How do you grip a surface made mostly of β-strands, where greasy side chains sit among charges and exposed backbone? A binder has to cover the hydrophobic patches while giving the polar groups suitable partners. That is the problem posed by this site on a bacterial DUF6265 domain-containing protein.

The target: MKQIFFWFALSLLFACQSKVKPSVTEASKYPELKKTEWLLGAWQKQSAKGILTESWLQLNDSTFIGRSFFVSGGDTLSSESIRLEQRNNKLYYIPTVADQNEGKAITFVKTSMTDSAVIFENPEHDFPQKIEYRFQKPDSLIAEISAIINYSQKSIVFRMGKTK

The starting design, an 81-residue minibinder: PMVVSKKEVIERGREIAAFGVSTPEQAESLLELAEEAETNPEALLLLSIMVARHEARGGTLSAEDFAEARREMEEILRRQQ

A model of the two together, with the target as the first chain:
Amino acid sequence: MKQIFFWFALSLLFACQSKVKPSVTEASKYPELKKTEWLLGAWQKQSAKGILTESWLQLNDSTFIGRSFFVSGGDTLSSESIRLEQRNNKLYYIPTVADQNEGKAITFVKTSMTDSAVIFENPEHDFPQKIEYRFQKPDSLIAEISAIINYSQKSIVFRMGKTK
Amino acid sequence: PMVVSKKEVIERGREIAAFGVSTPEQAESLLELAEEAETNPEALLLLSIMVARHEARGGTLSAEDFAEARREMEEILRRQQ
Repeated sequence: MKQIFFWFALSLLFACQSKVKPSVTEASKYPELKKTEWLLGAWQKQSAKGILTESWLQLNDSTFIGRSFFVSGGDTLSSESIRLEQRNNKLYYIPTVADQNEGKAITFVKTSMTDSAVIFENPEHDFPQKIEYRFQKPDSLIAEISAIINYSQKSIVFRMGKTK
Repeated sequence: PMVVSKKEVIERGREIAAFGVSTPEQAESLLELAEEAETNPEALLLLSIMVARHEARGGTLSAEDFAEARREMEEILRRQQ
């Protein structure tokens, strides 16, 4: 009788401690990720050649998810998923491009940050080796991808505006 | 945005030039683009778009696709001194 009662009491204790995902993410728990919160939202660059879109949302306490598309003439010509996640005191930028790199993600690590800019690098990648985001208030996002080629930095710049 | 594998994009572009186009002029255009893409990230991006367009259209590229790519390549080269 006592052992059955103890067994039920222990079972209830474990049920009460079942994990639910924390309902509150405090930016102070993940301060490196919080410093990039200006990235959250939807961004686009319209041109005669097509439309580049990039959107960012918070997935959980330690992770933002980005999606990037380039669409021209009804065709999706670039599709990219990005994990931006803090692990301990490091911030990682982890893109996956459909049908490239045998489906493997490519990891870039933060090397520099300000209140309005962040740089991620992977010197082992052929292009890009560096990815930079710059926020220009109130509503401009600049993405720059670059690498050292023939001893000089070569880059491509995407100037995007916030969408409603 | 627009992260690529440079080696893979260039190999794919050369493969399309060899097996996936209808005329010698189209093959030459892709090979010239692939050569420039070795050292020019804007050409690399243009090549990646042509590769993606070829896939999106069931393994084909139109004469208009090549005409557009030629105009873009001329602009890219003009910006380089």

Every structure and binding verdict here comes from computation, not experiment. Changes are always to the binder, and each mutant is compared with the baseline, the best design so far.

The binder's Ser5 makes a backbone hydrogen bond to target Gln100, and its Ile49 touches target Phe70. How does binding shift, if at all, with isoleucine in place of Ser5 and aspartate in place of Ile49?

Prediction: It doesn't shift appreciably. The binder docks differently, with Ile5 against the target's Ile145, Ile156 and Phe158 and Asp49 lacking a steady partner, so this says little about either position in the original pose.

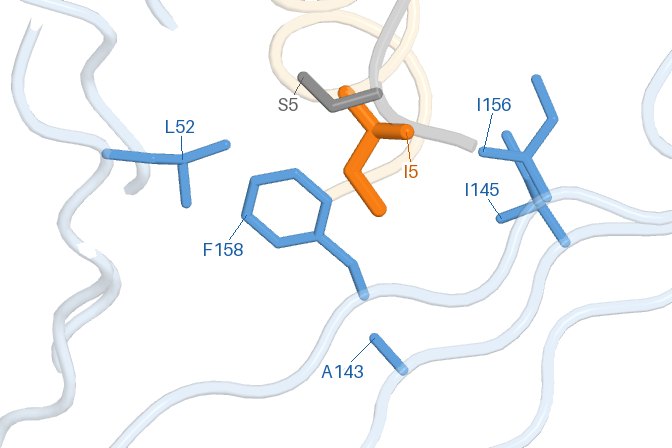
Isoleucine in place of Ser5 near target Ile145, Ile156 and Phe158, with the old binder overlaid on the new pose (old side chain gray, new orange, target residues blue). Only one of the repeated predictions is pictured each time, with dashes for its possible hydrogen bonds; only those that persist from model to model count as bonds in the text.

Val4 hydrogen-bonds through its backbone to target His125. Would isoleucine in place of Val4 make a stronger or weaker binder?

Prediction: Neither; comparable to before. Ile4 keeps that bond and adds a backbone pairing with target Phe127, to no evident benefit.

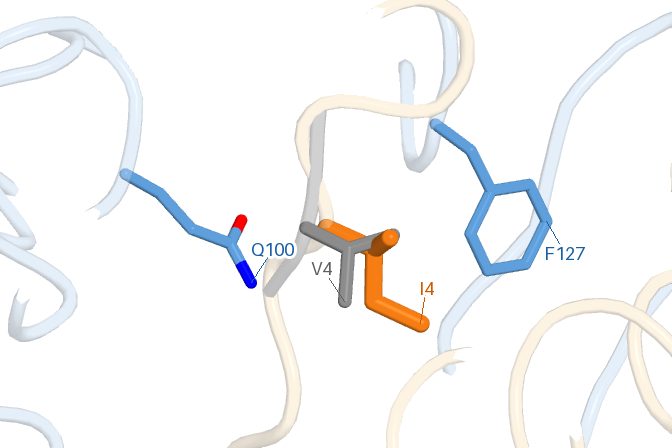
Isoleucine in place of Val4, with target Gln100 and Phe127.

Met2 rests against the target's Phe70, Ser78 and Phe158, its backbone bonded to Glu80. Does phenylalanine in place of Met2 help or hurt?

Prediction: It hurts badly, and the complex can no longer be modelled reliably. A rigid ring may not fit where a flexible chain does.

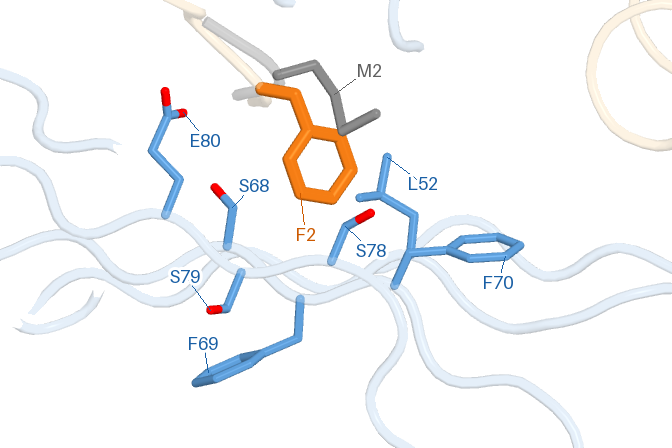
Phenylalanine in place of Met2, with target Leu52, Phe70, Ser78 and Glu80.

Pro1 touches the target's Glu54, Tyr133, Ala143 and Phe158. Is leucine in place of Pro1 positive, negative or null for affinity?

Prediction: Null, most likely. Leu1 trades target Tyr133 for Met160 and bonds through its backbone to Glu80 and Tyr93. Contacts lost at the binder's Met2 and Leu45 may offset the gains.

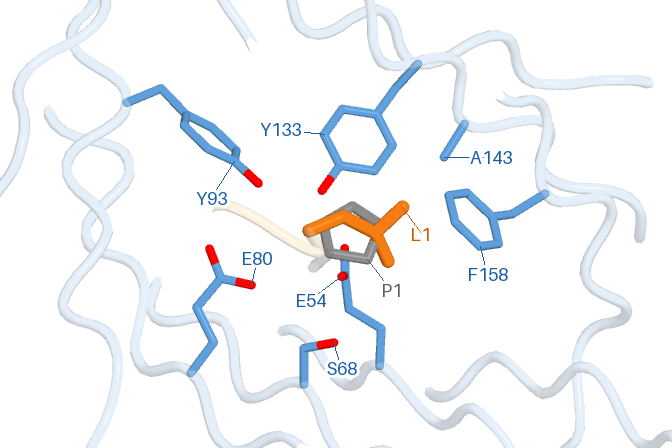
Leucine in place of Pro1, with target Glu54, Glu80, Tyr93 and Phe158.

Pro41, in the third helix, nestles among the target's Phe127, Ile149, Lys154 and Ile156. Is binding diminished with alanine in place of Pro41?

Prediction: Yes, greatly, with no dependable pose emerging. Alanine probably fills this largely hydrophobic spot less well, and it lacks proline's restraint on the backbone.

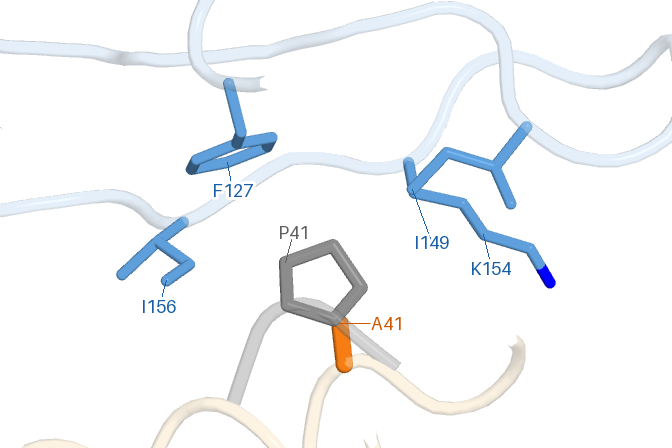
Alanine in place of Pro41, overlaid on the earlier pose, with target Phe127, Ile149, Lys154 and Ile156.

Lys6, in the first helix, leans on target Asp126 and bonds to it through the backbone. Does methionine in place of Lys6 improve binding, or is it a liability?

Prediction: It improves binding greatly, and this mutant becomes the baseline. Met6 keeps the Asp126 contacts and reaches target Phe127, whose ring plausibly prefers an uncharged neighbor. Farther off, the binder's Arg53 gains a salt bridge to target Asp75, while its Glu72 loses one to target Lys49.

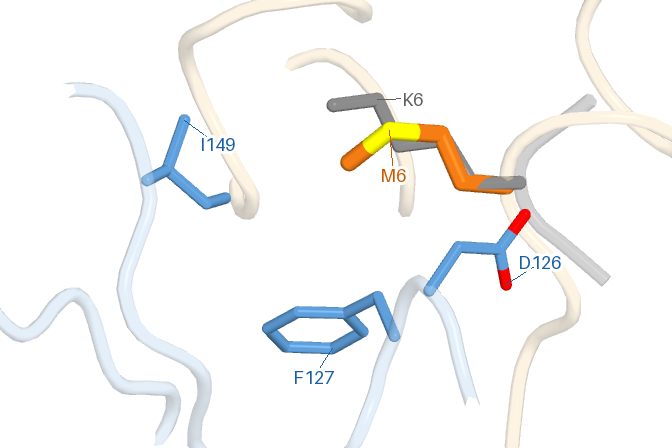
Methionine in place of Lys6, with target Asp126, Phe127 and Ile149.

In this baseline, Met2 touches the target's Leu52, Phe70, Ser78 and Phe158. Which way, if any, does binding shift with phenylalanine in place of Met2 here?

Prediction: It shifts downward. Phe2 keeps most of those neighbors but not Leu52, and the binder's fourth helix loses hydrogen bonds to target Ser47 and Ala48. The ring may disturb how the binder sits.

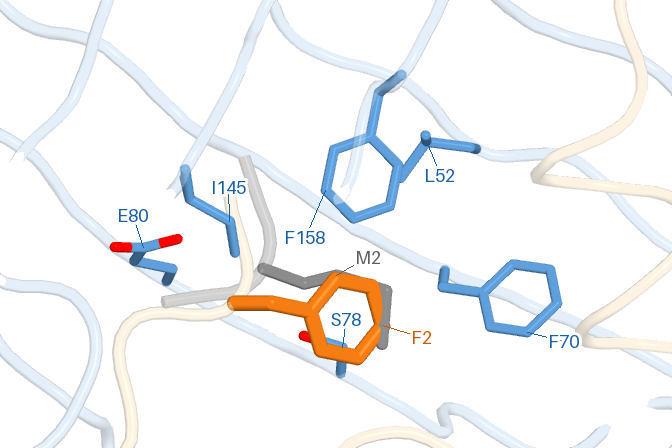
Phenylalanine in place of Met2, with target Leu52, Phe70, Ser78 and Phe158.

Val4 now only grazes the target's Gln100, His125, Phe127 and Pro128. Would you call the binder stronger or weaker with isoleucine in place of Val4 in this setting?

Prediction: Much weaker. Ile4 makes similarly faint contact, while Met2 loses target Phe70 and the fourth helix loses hydrogen bonds. The local contacts don't explain why a previously harmless change costs so much.

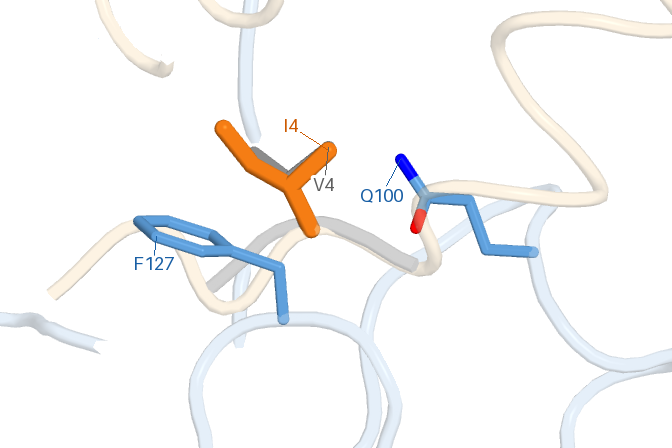
Isoleucine in place of Val4, beside target Gln100 and Phe127.

The binder's Glu72, in the fourth helix, hydrogen-bonds to the target's Ser47 and Ser72 and lies against its Lys49. Does lysine in place of Glu72 help or hurt?

Prediction: It hurts considerably. Lys72 keeps only the Lys49 contact, and the pose moves. Losing hydrogen-bond acceptors while putting like charges together is the likely cause.

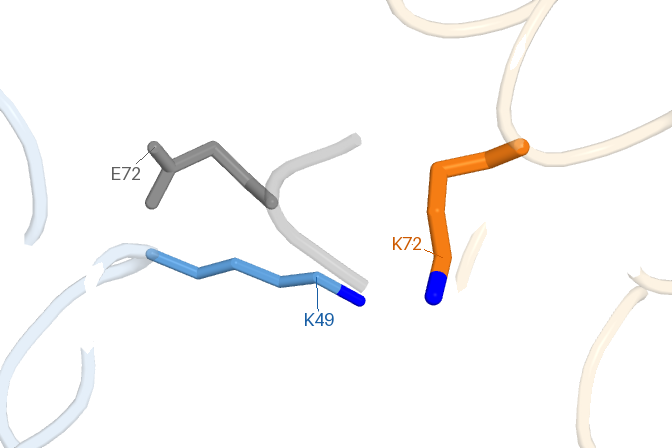
Lysine in place of Glu72 near target Lys49, with the old binder overlaid on the new pose.

Pro1 contacts the target's Tyr133, Ala143 and Phe158, and Ile49 its Phe70 and Leu77. Taken together, do methionine in place of Pro1 and phenylalanine in place of Ile49 rate as positive, negative or null for affinity?

Prediction: Positive, most likely, and both changes join Met6 in the baseline. Met1 leaves Tyr133 but reaches target Glu54, Ile145 and Met160, with backbone bonds to Glu80 and Tyr93. Phe49 keeps isoleucine's partners, and Val3 gains target Val97 and Phe108. Fuller hydrophobic packing may explain the gain, though neither change can be credited alone.

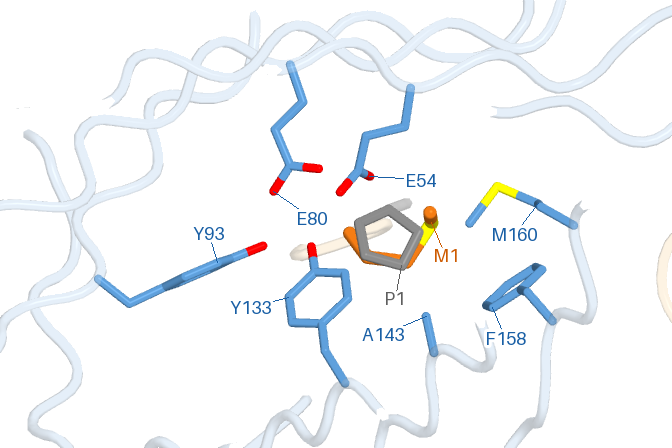
Methionine in place of Pro1, with target Glu54, Glu80, Tyr93, Phe158 and Met160.

The binder's Glu35 and Glu55 have no lasting contact with the target. Is binding diminished with aspartate in place of Glu35 and arginine in place of Glu55?

Prediction: No, it stays about level. Asp35 remains unengaged, while Arg55 forms a salt bridge with target Asp99. Such a pair may gain little if water competes for both charges.

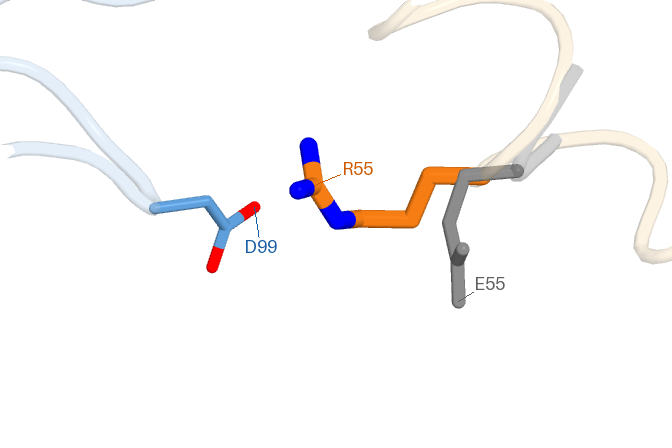
Arginine in place of Glu55, with target Asp99.

Met2 currently meets the target's Ser78 and Phe158, with a backbone bond to Glu80. Is leucine in place of Met2 an improvement or a liability?

Prediction: It's a serious liability. Leu2 keeps Glu80 and Phe158 but loses Ser78, and the binder's Glu72 loses bonds to the target's backbone. Together with the phenylalanine results, this suggests the site prefers a slender, unbranched chain.

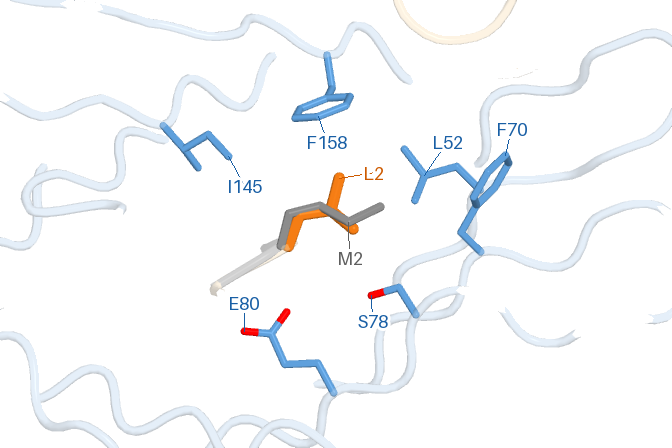
Leucine in place of Met2, with target Phe70, Ser78, Glu80 and Phe158.

Val4 now bonds through its backbone to target His125 and Phe127 and also rests on the latter, while Gly20 has no steady partner. How does binding shift, if at all, with isoleucine in place of Val4 and histidine in place of Gly20?

Prediction: It hardly shifts. Ile4 keeps the backbone bonds but not the packing, and His20 finds no partner. Isoleucine's effect seems to depend on the surrounding design.

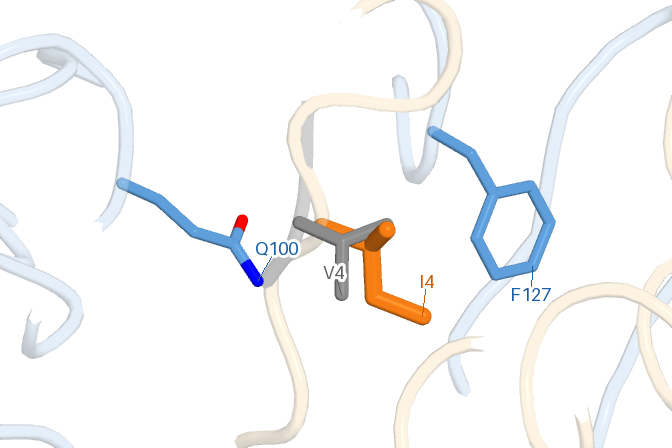
Isoleucine in place of Val4, shown with target Gln100 and Phe127.

Val3 sits among the target's Glu80, Pro95, Val97, Phe108 and Pro128. Arg57 forms a salt bridge with target Asp75 and bonds to Gly73's backbone. Is the binder stronger or weaker with alanine in place of Val3 and tyrosine in place of Arg57?

Prediction: Far weaker. Ala3 no longer reaches Val97 or Phe108, neighboring Val4 loses its backbone bonds, and Tyr57 offers Asp75 only a hydrogen bond. An underfilled pocket, the lost charge or both could be responsible.

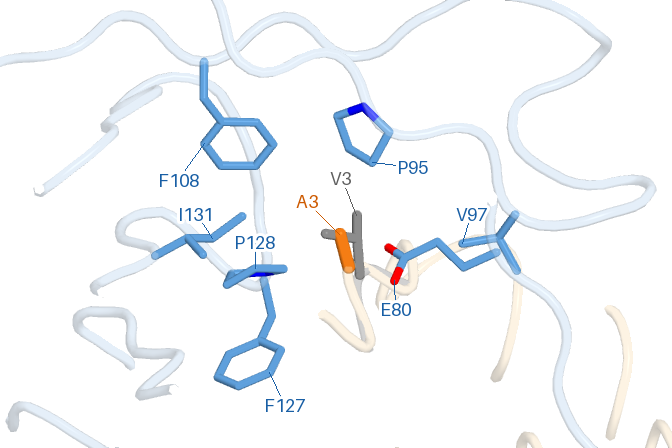
Alanine in place of Val3, with target Pro95, Val97, Phe108 and Pro128.

The binder's Glu75 touches target Ser47 and bonds to the backbone of Ala48. Does aspartate in place of Glu75 help or hurt?

Prediction: Neither. The shorter acid keeps both interactions, so length seems to matter little here.

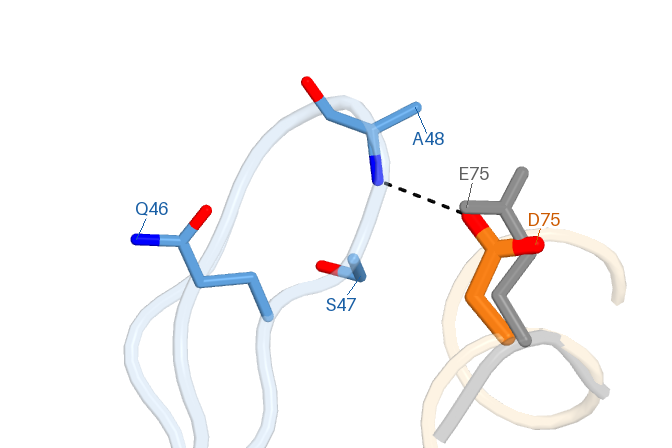
Aspartate in place of Glu75, with target Gln46, Ser47 and Ala48.

Glu38 just brushes target Ile149, and Arg78 makes a backbone bond to target Lys45. How would you rate lysine in place of Glu38 plus glutamine in place of Arg78 for affinity?

Prediction: Null, most likely. Lys38 stays peripheral, and Gln78 bonds to target Val157 and Arg159 instead. The third helix loses some packing against target Asp75, perhaps cancelling any gain.

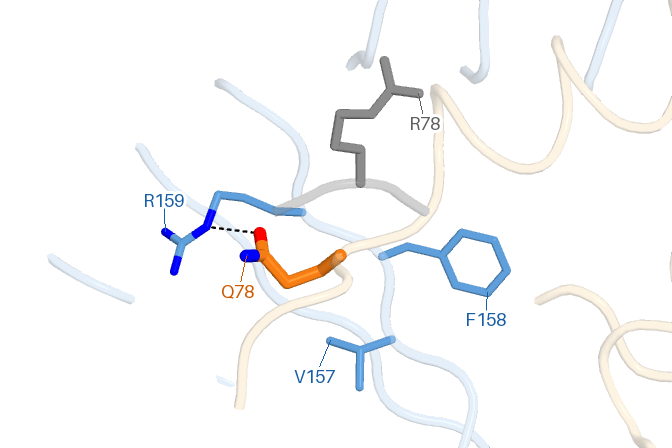
Glutamine in place of Arg78 near target Val157, Phe158 and Arg159, with the old binder overlaid on the new pose.

Val4 holds the target's His125 and Phe127, and Arg57 its Gly73 and Asp75. Is binding diminished with phenylalanine in place of Val4 and tyrosine in place of Arg57?

Prediction: Yes, sharply. The pose moves, Phe4 keeps only the His125 bond, and Tyr57 merely skims target Lys49. Both mutants carrying Tyr57 fare poorly, which casts suspicion on the lost salt bridge, but neither isolates it.

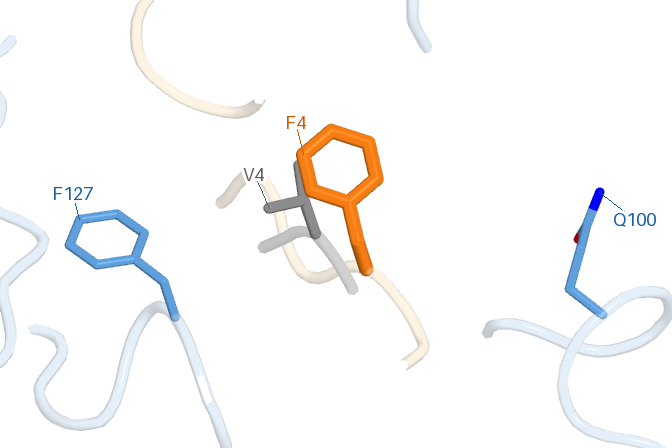
Phenylalanine in place of Val4, with target Gln100 and Phe127.

Arg53 lies along the target's Asp75 and Leu77, pairing with the aspartate's charge and bonding to the backbone of Ser72. Does tyrosine in place of Arg53 improve binding, or is it a liability?

Prediction: It's a major liability. Tyr53 still touches Asp75 and Leu77 but makes neither polar interaction, suggesting that packing cannot substitute for arginine's charged tip.

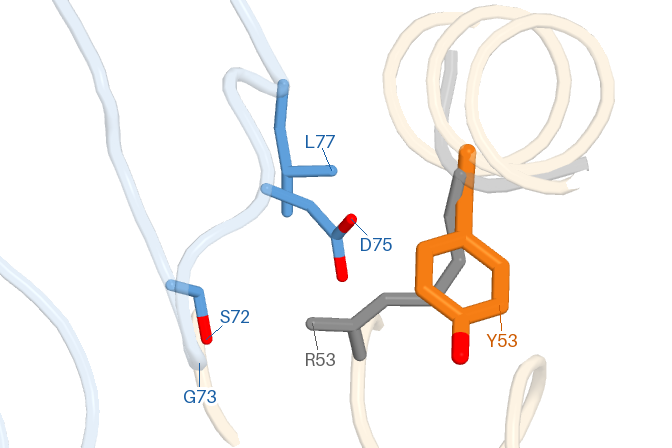
Tyrosine in place of Arg53, with target Ser72, Gly73, Asp75 and Leu77.

The best design overall carries methionine in place of Pro1, methionine in place of Lys6 and phenylalanine in place of Ile49. Its interface is modelled with confidence, and it is predicted to bind far better than the start.

The final sequence: MMVVSMKEVIERGREIAAFGVSTPEQAESLLELAEEAETNPEALLLLSFMVARHEARGGTLSAEDFAEARREMEEILRRQQ

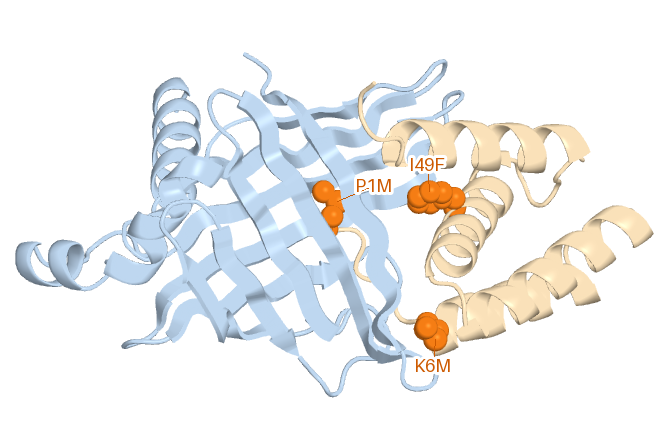
The whole final complex, with the target pale blue, the binder pale orange and the side chains that differ from the start as orange spheres.

So what does this target want? The predictions favor an extended N-terminus that hydrogen-bonds through its backbone to the target's Glu80, His125 and Asp126, while its hydrophobic side chains settle around the target's Phe158 and Phe108. Methionine is preferred at binder position 2, where phenylalanine and leucine both lose ground, and at position 6, where it gives the clearest single gain. Valine is the safest choice at 3 and 4, although the evidence at 3 comes from a paired change. Met1 and Phe49 are favored as a pair.

On the helices, the predictions favor proline at 41 against the target's Phe127 and Ile156, arginine at 53 and probably 57 facing its Asp75, and glutamate at 72 by its Ser47 and Lys49. Either acid serves at binder position 75. Avoid shrinking Pro41 to alanine, reversing the charge at 72 or trading those arginines for tyrosine, and expect little from extra polar contacts around the edge.